The target is a DGC domain containing protein from Desulfovibrionaceae.

Target sequence: MSDCCSRANVPLILACAGASNVGQMSNRIAVELTESEYGKLFCLAGIGGGIESFVKSAQAAEDIIVLDGCPVGCARKTLENIGVAPKNAFELTAMGMQKNKALRLDEAEVQRLVQEVKMGFAKNKMAARGSGTCCCG

Starting minibinder sequence: GSAGFSPRERRILRQIIREFLHENRGIPLDSIDPEEVARYEEMVEANPGSLRYMMAHMSEAELERLANQ

Folding the sequences together gives this model.
Amino acid sequence: MSDCCSRANVPLILACAGASNVGQMSNRIAVELTESEYGKLFCLAGIGGGIESFVKSAQAAEDIIVLDGCPVGCARKTLENIGVAPKNAFELTAMGMQKNKALRLDEAEVQRLVQEVKMGFAKNKMAARGSGTCCCG
Amino acid sequence: GSAGFSPRERRILRQIIREFLHENRGIPLDSIDPEEVARYEEMVEANPGSLRYMMAHMSEAELERLANQ
């Protein structure tokens, strides 16, 4: 069943990689999640540029993880512009990271934030499971 | 800061970690090692902003589900 196969798909990951530590951290988290096959890094610029295939892929995605470094929310707003309201949005300054202009990252902070994004995604999946919406059971 | 979490926040945190281990590592909920939960709890307590951010974005029903597992 096609609707049952959606649980086999990993989330799309959209990150706003800016010229700041939090922008670089957003991208680094996305890379770590993709390399571990937890999600699939997707092209935010393709969506922002209105490339039809990218827009359609984002609109059709069952799960999206959105990573923004700061309250500007570039990745989140890019999705909102195409009518997508992601349920798994993370903002690194709200998660305790202090924005600065450094581009090198503390590796312990990388690993911590990767785990905390996974924790947030997992609790949302468990909450959705209680809704009884999936036909695959 | 690792300012202490309230007892309710600790129950919520521990359940988030248990669900994370279950979903991401395939460990049955009744088989989760309490020492592994404690290690993740220490990690989050050292930088508590993420838990507080997540809790600020949860409904009261979701918080109650997590607190009362």

Every structure and binding outcome described here is a computational prediction, not a measurement.

## Round 1: F20M

Phe20, in the binder's first helix, rests against the target's Lys118 and Met119. For F20M, the computed result is much weaker binding, and the starting design is kept. The variant has no reliable placement on the target, so its contacts cannot be read. Methionine is also hydrophobic, which suggests that the shape and rigidity of the ring matter here.

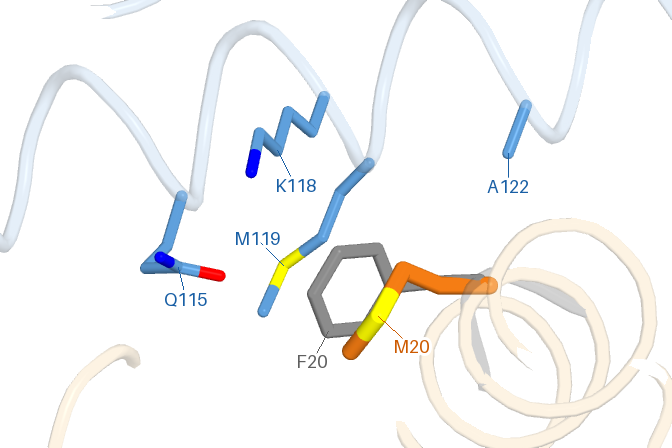
F20M laid onto the earlier pose, with the old side chain gray, the new one orange, and target residues Gln115, Lys118, Met119 and Ala122 blue. Dashes in these pictures mark polar contacts in a single prediction; the text goes by what most predictions agree on, which may be fewer bonds.

## Round 2: F20Y and S50A

F20Y adds a hydroxyl to the same ring. S50A removes one from Ser50 in the binder's third helix, which touches target Met95 and Glu116 and hydrogen-bonds to both, to Met95 through its backbone. The pair is predicted to be strongly affinity-reducing and is dropped. No dependable pose emerges. Alanine cannot make serine's side-chain hydrogen bonds, but the tyrosine could also be responsible.

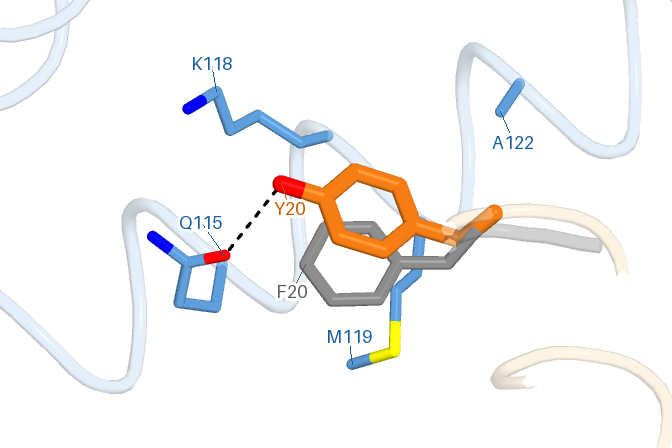
F20Y beside target residues Gln115, Lys118, Met119 and Ala122.

## Round 3: F20A and Y40Q

These mutations remove two binder rings that touch target Met119: Phe20 and, in the second helix, Tyr40, which also meets target Gln115. The predicted verdict is a severely impaired binder. Its position on the target is uncertain. Loss of hydrophobic cover over Met119 is a plausible cause, though the two effects cannot be separated.

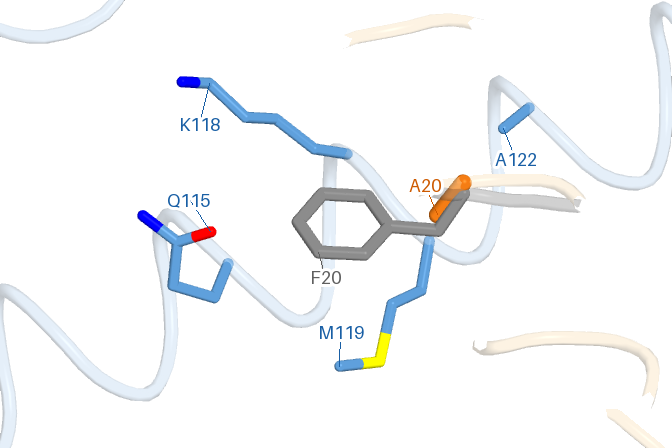
F20A overlaid on the earlier pose, near target Lys118 and Met119.

## Round 4: M58Q

Met58, in a binder loop, lies against target Lys123. Changing it to glutamine greatly decreases the predicted affinity and leaves the bound arrangement unresolved. Glutamine is similar in length but polar, so it may be a poorer partner for the hydrocarbon stem of the lysine.

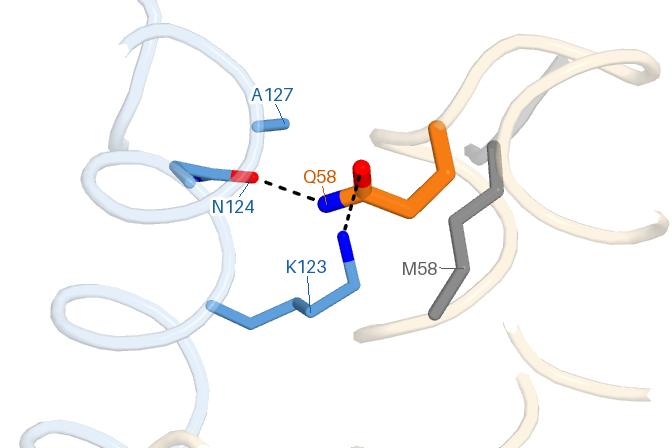
M58Q with target residues Lys123, Asn124 and Ala127.

## Round 5: E23D and Y40I

E23D shortens Glu23 of the binder's first helix, which forms a salt bridge with target Arg129 and touches Ala122 and Met126. Y40I replaces the ring beside target Gln115 and Met119. Binding is computed to be far weaker, with no trustworthy pose. Aspartate may fall short of the arginine, or isoleucine may cover less surface than tyrosine.

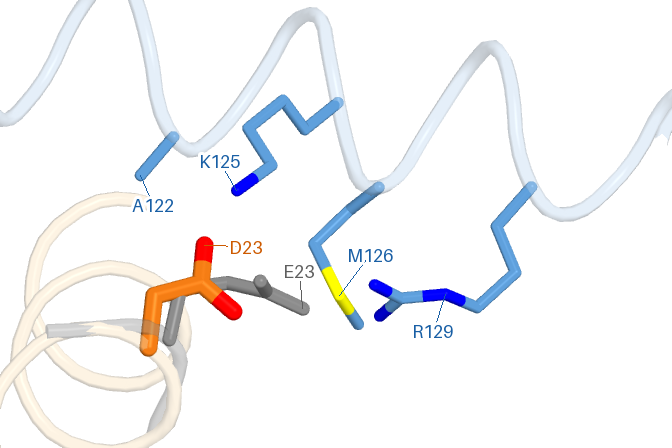
E23D placed on the earlier pose, with target Ala122, Lys125, Met126 and Arg129.

## Round 6: G49W

Gly49, in the binder's third helix, only grazes target Ala94 and Met95. G49W is predicted to be affinity-reducing, though less severely than the preceding mutations, and the starting sequence remains the best design so far. The variant cannot be placed with confidence. A broad, rigid indole may fit poorly at this edge of the interface.

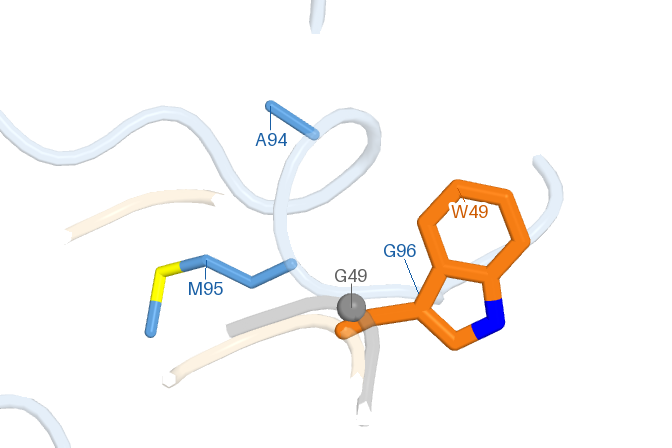
G49W next to target Ala94, Met95 and Gly96.

## Round 7: S50T and M54F

Both mutations lie in the binder's third helix. Ser50 hydrogen-bonds to target Glu116 and the Met95 backbone, while Met54 leans on target Lys123. The predicted verdict is an improved binder, and both mutations are carried forward.

Thr50 preserves the hydrogen bonds, as its hydroxyl allows. Phe54 still meets Lys123 and now also reaches target Phe90 and Gly120. Glycine leaves room on a helix surface, and the ring probably fills it. That is an attractive explanation, but the threonine may contribute too.

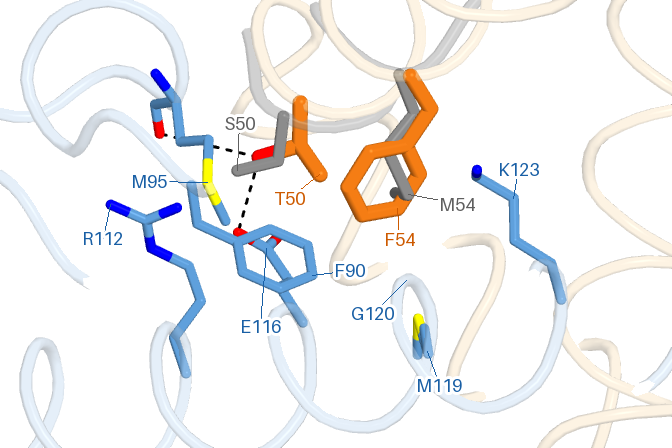
S50T and M54F among target residues including Phe90, Met95, Glu116, Gly120 and Lys123.

## Round 8: F54Q

The binder's new Phe54, in contact with target Phe90, Gly120 and Lys123, now becomes glutamine. This change sharply decreases the modelled affinity, so Phe54 stays. No convincing complex is found. Since both methionine and phenylalanine support a defined interface, the site appears to need nonpolar bulk.

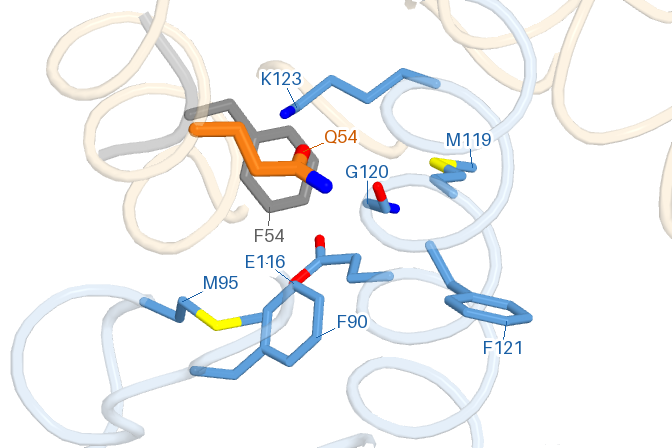
F54Q superimposed on the earlier pose, near target Phe90, Gly120 and Lys123.

## Round 9: F20N, E23M and M58W

F20N puts a small amide in place of the ring on target Lys118 and Met119. E23M removes the charge paired with target Arg129, and M58W enlarges the loop residue beside target Lys123. Computed binding is much weaker, and the set is discarded. Without a reliable pose, lost packing, a lost salt bridge and crowding all remain possible causes.

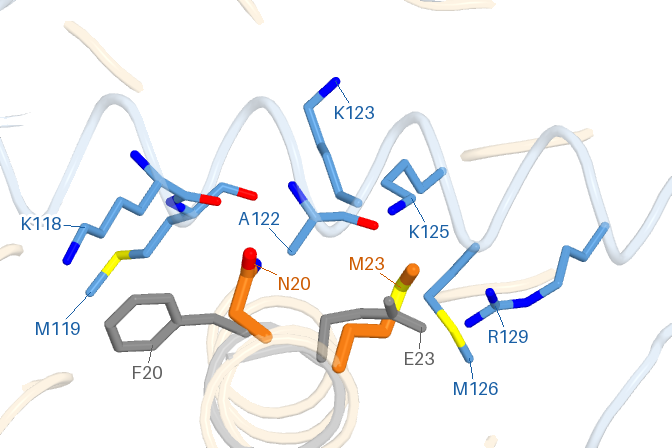
F20N and E23M on the earlier pose, with target residues including Lys118, Met119, Met126 and Arg129.

## Round 10: E23K and F54L

E23K reverses the binder charge facing target Arg129, while F54L replaces the ring against target Phe90, Gly120 and Lys123. The prediction classes the pair as strongly affinity-reducing, and neither is retained. The binding geometry is undetermined. Lysine may be repelled by this basic stretch of the target, and leucine may fill the ring's space incompletely.

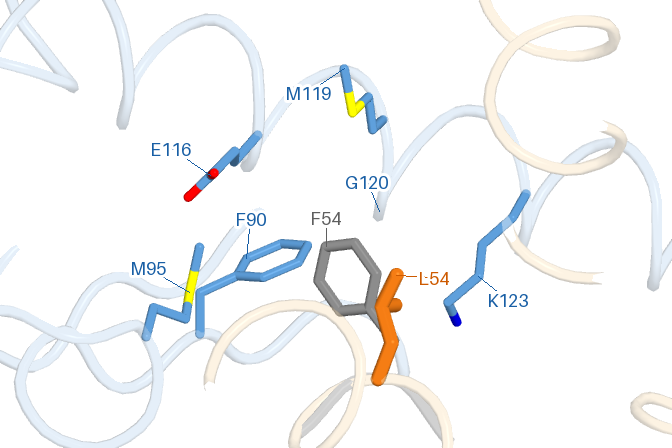
F54L laid onto the earlier pose, near target Phe90, Gly120 and Lys123.

## Round 11: E23L and Y53H

E23L removes the binder's salt bridge to target Arg129. Y53H alters the third helix, where Tyr53 currently hydrogen-bonds to the backbone of target Ala89 and Glu91 and lies against Phe90, Glu91, Ala94 and Met95. The modelled verdict is a greatly impaired binder, with no clear docking position. Histidine is probably too short to reproduce tyrosine's bonds to the target strand, although the missing charge confounds this reading.

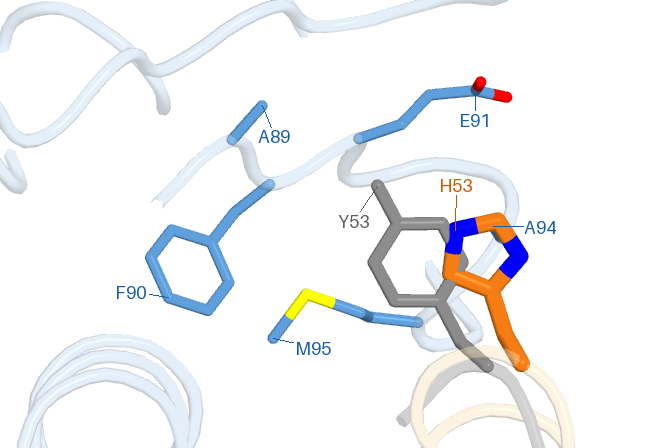
Y53H overlaid on the earlier pose, with target Ala89, Phe90, Glu91, Ala94 and Met95.

## Round 12: F20Y, N24Q and V44Y

F20Y returns with two different partners. N24Q lengthens the first-helix residue that hydrogen-bonds to target Tyr38, and V44Y enlarges a second-helix residue touching target Met119. Together they greatly lower the expected affinity and are set aside. The pose is too uncertain to interpret, but enlarging two neighbours of Met119 could crowd it.

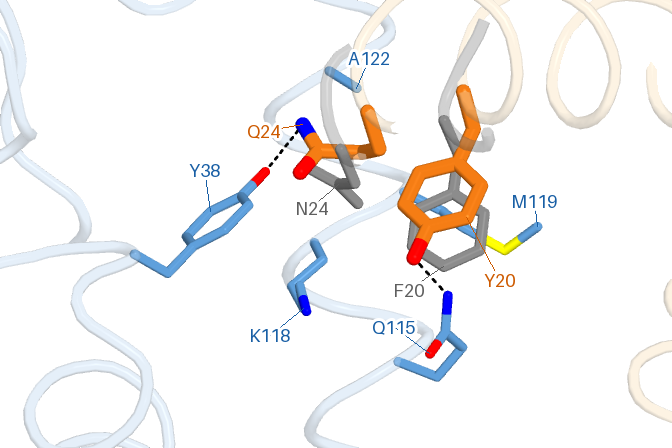
F20Y and N24Q near target Tyr38, Lys118 and Met119.

## Round 13: E23R, Y40L and Y53M

E23R places a positive charge opposite target Arg129. Y40L removes the ring on target Gln115 and Met119, along with its current hydrogen bond to Gln115, and Y53M removes the ring bonded to the target strand. The calculation gives far weaker binding and no settled pose. Each mutation sacrifices a polar interaction, so any of them could account for the loss.

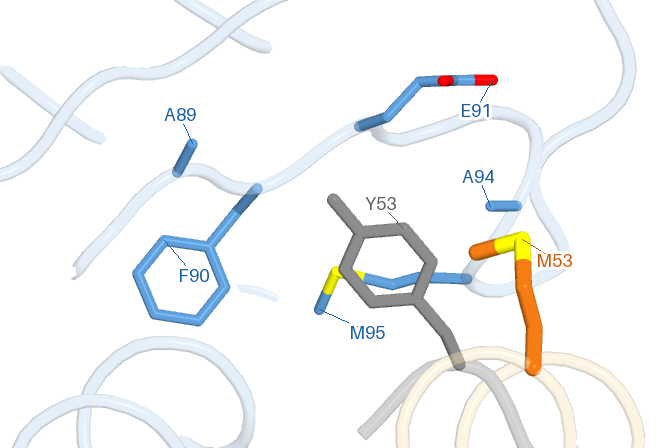
Y53M on the earlier pose, beside target Ala89, Phe90, Glu91, Ala94 and Met95.

## Round 14: I16R, F20Y and N47V

Here F20Y accompanies mutations of binder Ile16, which touches target Met119 and Lys123 from the first helix, and binder Asn47, a loop residue against target Arg112. The combination is predicted to be heavily affinity-reducing, leaving the round 7 variant as the best design so far. No credible pose is available. Arg16 might repel target Lys123. Tyr20 has now appeared in three losing variants, which is suggestive, but none tests it alone.

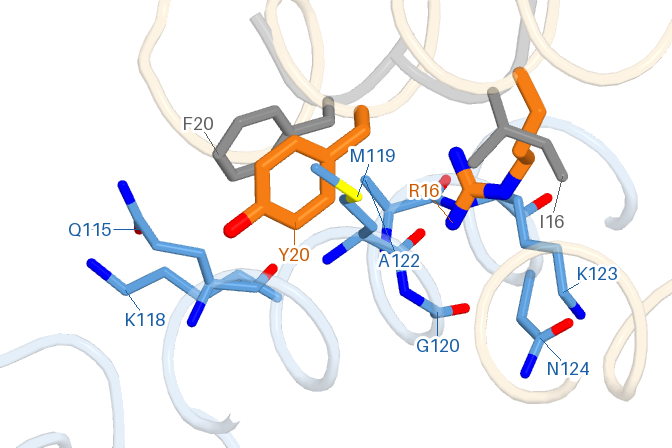
F20Y and I16R superimposed on the earlier pose, near target Lys118, Met119 and Lys123.

## Round 15: G49R

Binder Gly49, with only marginal contact to target Ala94 and Met95, becomes arginine. The predicted verdict is a greatly improved binder, and G49R joins S50T and M54F.

Arg49 hydrogen-bonds to the backbone of target Thr93 and rests against Gly96. Elsewhere, Arg65 in the binder's fourth helix gains contact with target Ala127. Added size alone seems insufficient, given the result for tryptophan in the starting design. More likely, arginine's flexible chain delivers a hydrogen-bond donor to an accessible backbone carbonyl.

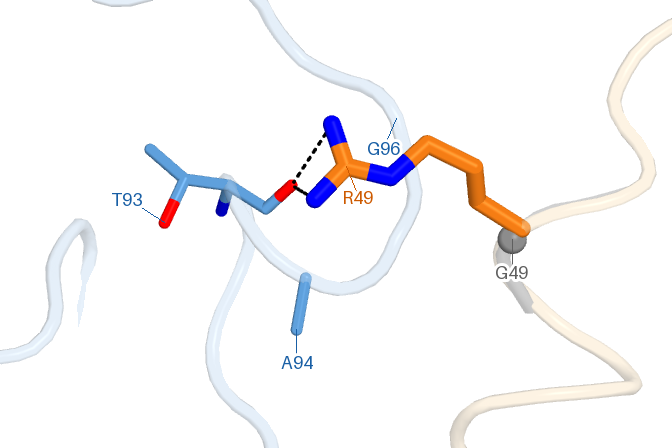
G49R with target Thr93, Ala94 and Gly96.

## Round 16: N24D, L29F and H57N

In the binder, Asn24 hydrogen-bonds to target Tyr38, the loop residue Leu29 just brushes target Met126, and His57 in the third helix has no consistent target contact. The three mutations increase the predicted affinity, and all are carried forward.

Asp24 exchanges the Tyr38 contact for a salt bridge with target Lys118, Phe29 settles against Met126, and Asn57 still has no steady partner. Meanwhile, binder His22 leaves Met126, and binder Tyr53 loses its contacts with target Ala89 and Phe90. The new charge pair and ring contact plausibly outweigh these losses, but no single mutation can be credited.

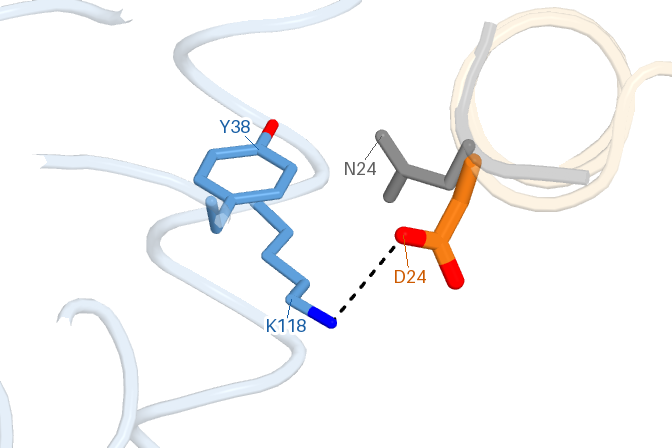
N24D with target Tyr38 and Lys118.

## Round 17: V44Y and M58D

V44Y enlarges the binder's valine against target Met119, and M58D replaces its methionine against target Lys123 with an acid. Computed binding is much weaker, so both are rejected.

Tyr44 hydrogen-bonds to target Gln115 and touches Glu116 and Met119, while Asp58 forms a salt bridge with Lys123. Binder Tyr53 regains its lost contacts, and binder Leu66 reaches Lys123. However, binder Ile17 and Tyr40 lose hold of Met119, and binder Met43 parts from target Arg112. The new interactions apparently fail to repay the disturbed packing. As in round 4, a polar residue at position 58 may itself be costly.

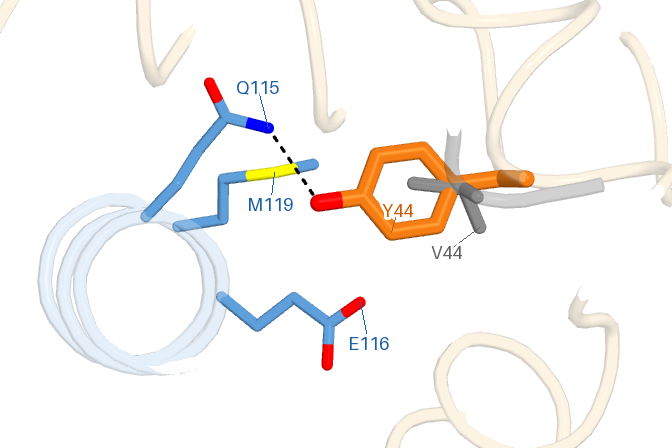
V44Y beside target Gln115, Glu116 and Met119.

## Round 18: E19W and F20L

In the binder's first helix, Glu19 touches target Met126, and Phe20 lies on target Lys118 and Met119. E19W with F20L is predicted to be strongly affinity-reducing and is not adopted.

Both new side chains keep their predecessors' partners. Binder Asp24, Tyr40 and Leu66 even add interactions with target Lys118, Gln115 and Met126, respectively. Yet binder Ile17 loses Met119, and binder Glu23 no longer lies against target Ala122 and Met126. The helix may be seated less well, though the contacts do not clearly explain so large a drop.

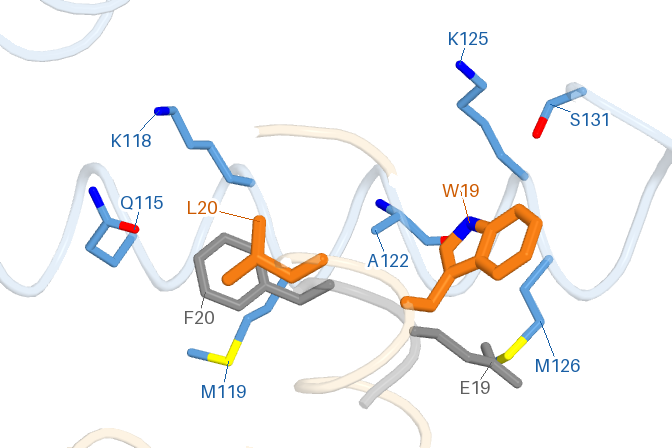
F20L and E19W near target Lys118, Met119, Lys125 and Met126.

## The resulting design

The best design overall comes from round 16. It carries N24D, L29F, G49R, S50T, M54F and H57N, has a confidently modelled interface, and is predicted to bind far better than the starting design.

Final sequence: GSAGFSPRERRILRQIIREFLHEDRGIPFDSIDPEEVARYEEMVEANPRTLRYFMANMSEAELERLANQ

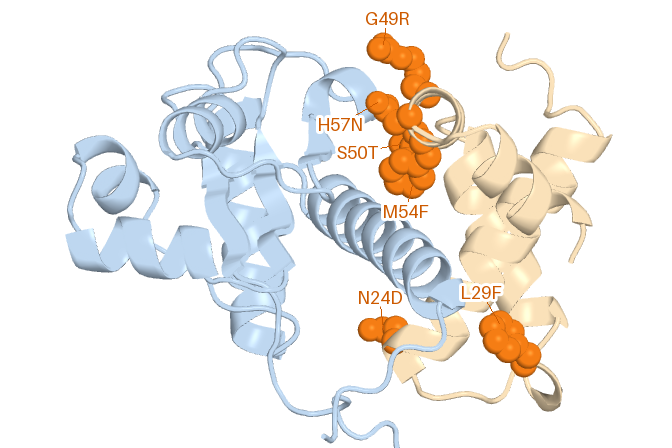
The final complex, with the target pale blue, the binder pale orange, and side chains that differ from the start as orange spheres.

## What the target wants

The predictions favor a hydrophobic centre around target Met119, formed by binder Ile16, Ile17, Phe20, Tyr40 and Val44. Beside it, they favor phenylalanine at binder position 54, over target Phe90 and Gly120, and methionine at 58, against target Lys123. Single mutations support the choices at 20, 54 and 58, while the others rest on modelled contacts or combined mutations.

Around this centre, the favored designs match the target's polar groups. Acidic residues at binder positions 23 and 24 pair with target Lys125, Arg129 and Lys118. In the binder's third helix, Arg49, a small hydroxyl side chain at 50, and Tyr53 hydrogen-bond to the target backbone, with Arg49 giving the clearest predicted gain. Binder Phe29 adds nonpolar cover on target Met126.

The predictions argue against replacing binder Phe20, placing polar residues at 54 or 58, or putting tryptophan at 49. Less directly, they discourage replacing Glu23, Tyr40 or Tyr53, or enlarging Val44. They favor adding contacts at the rim while leaving the packing around target Met119 intact.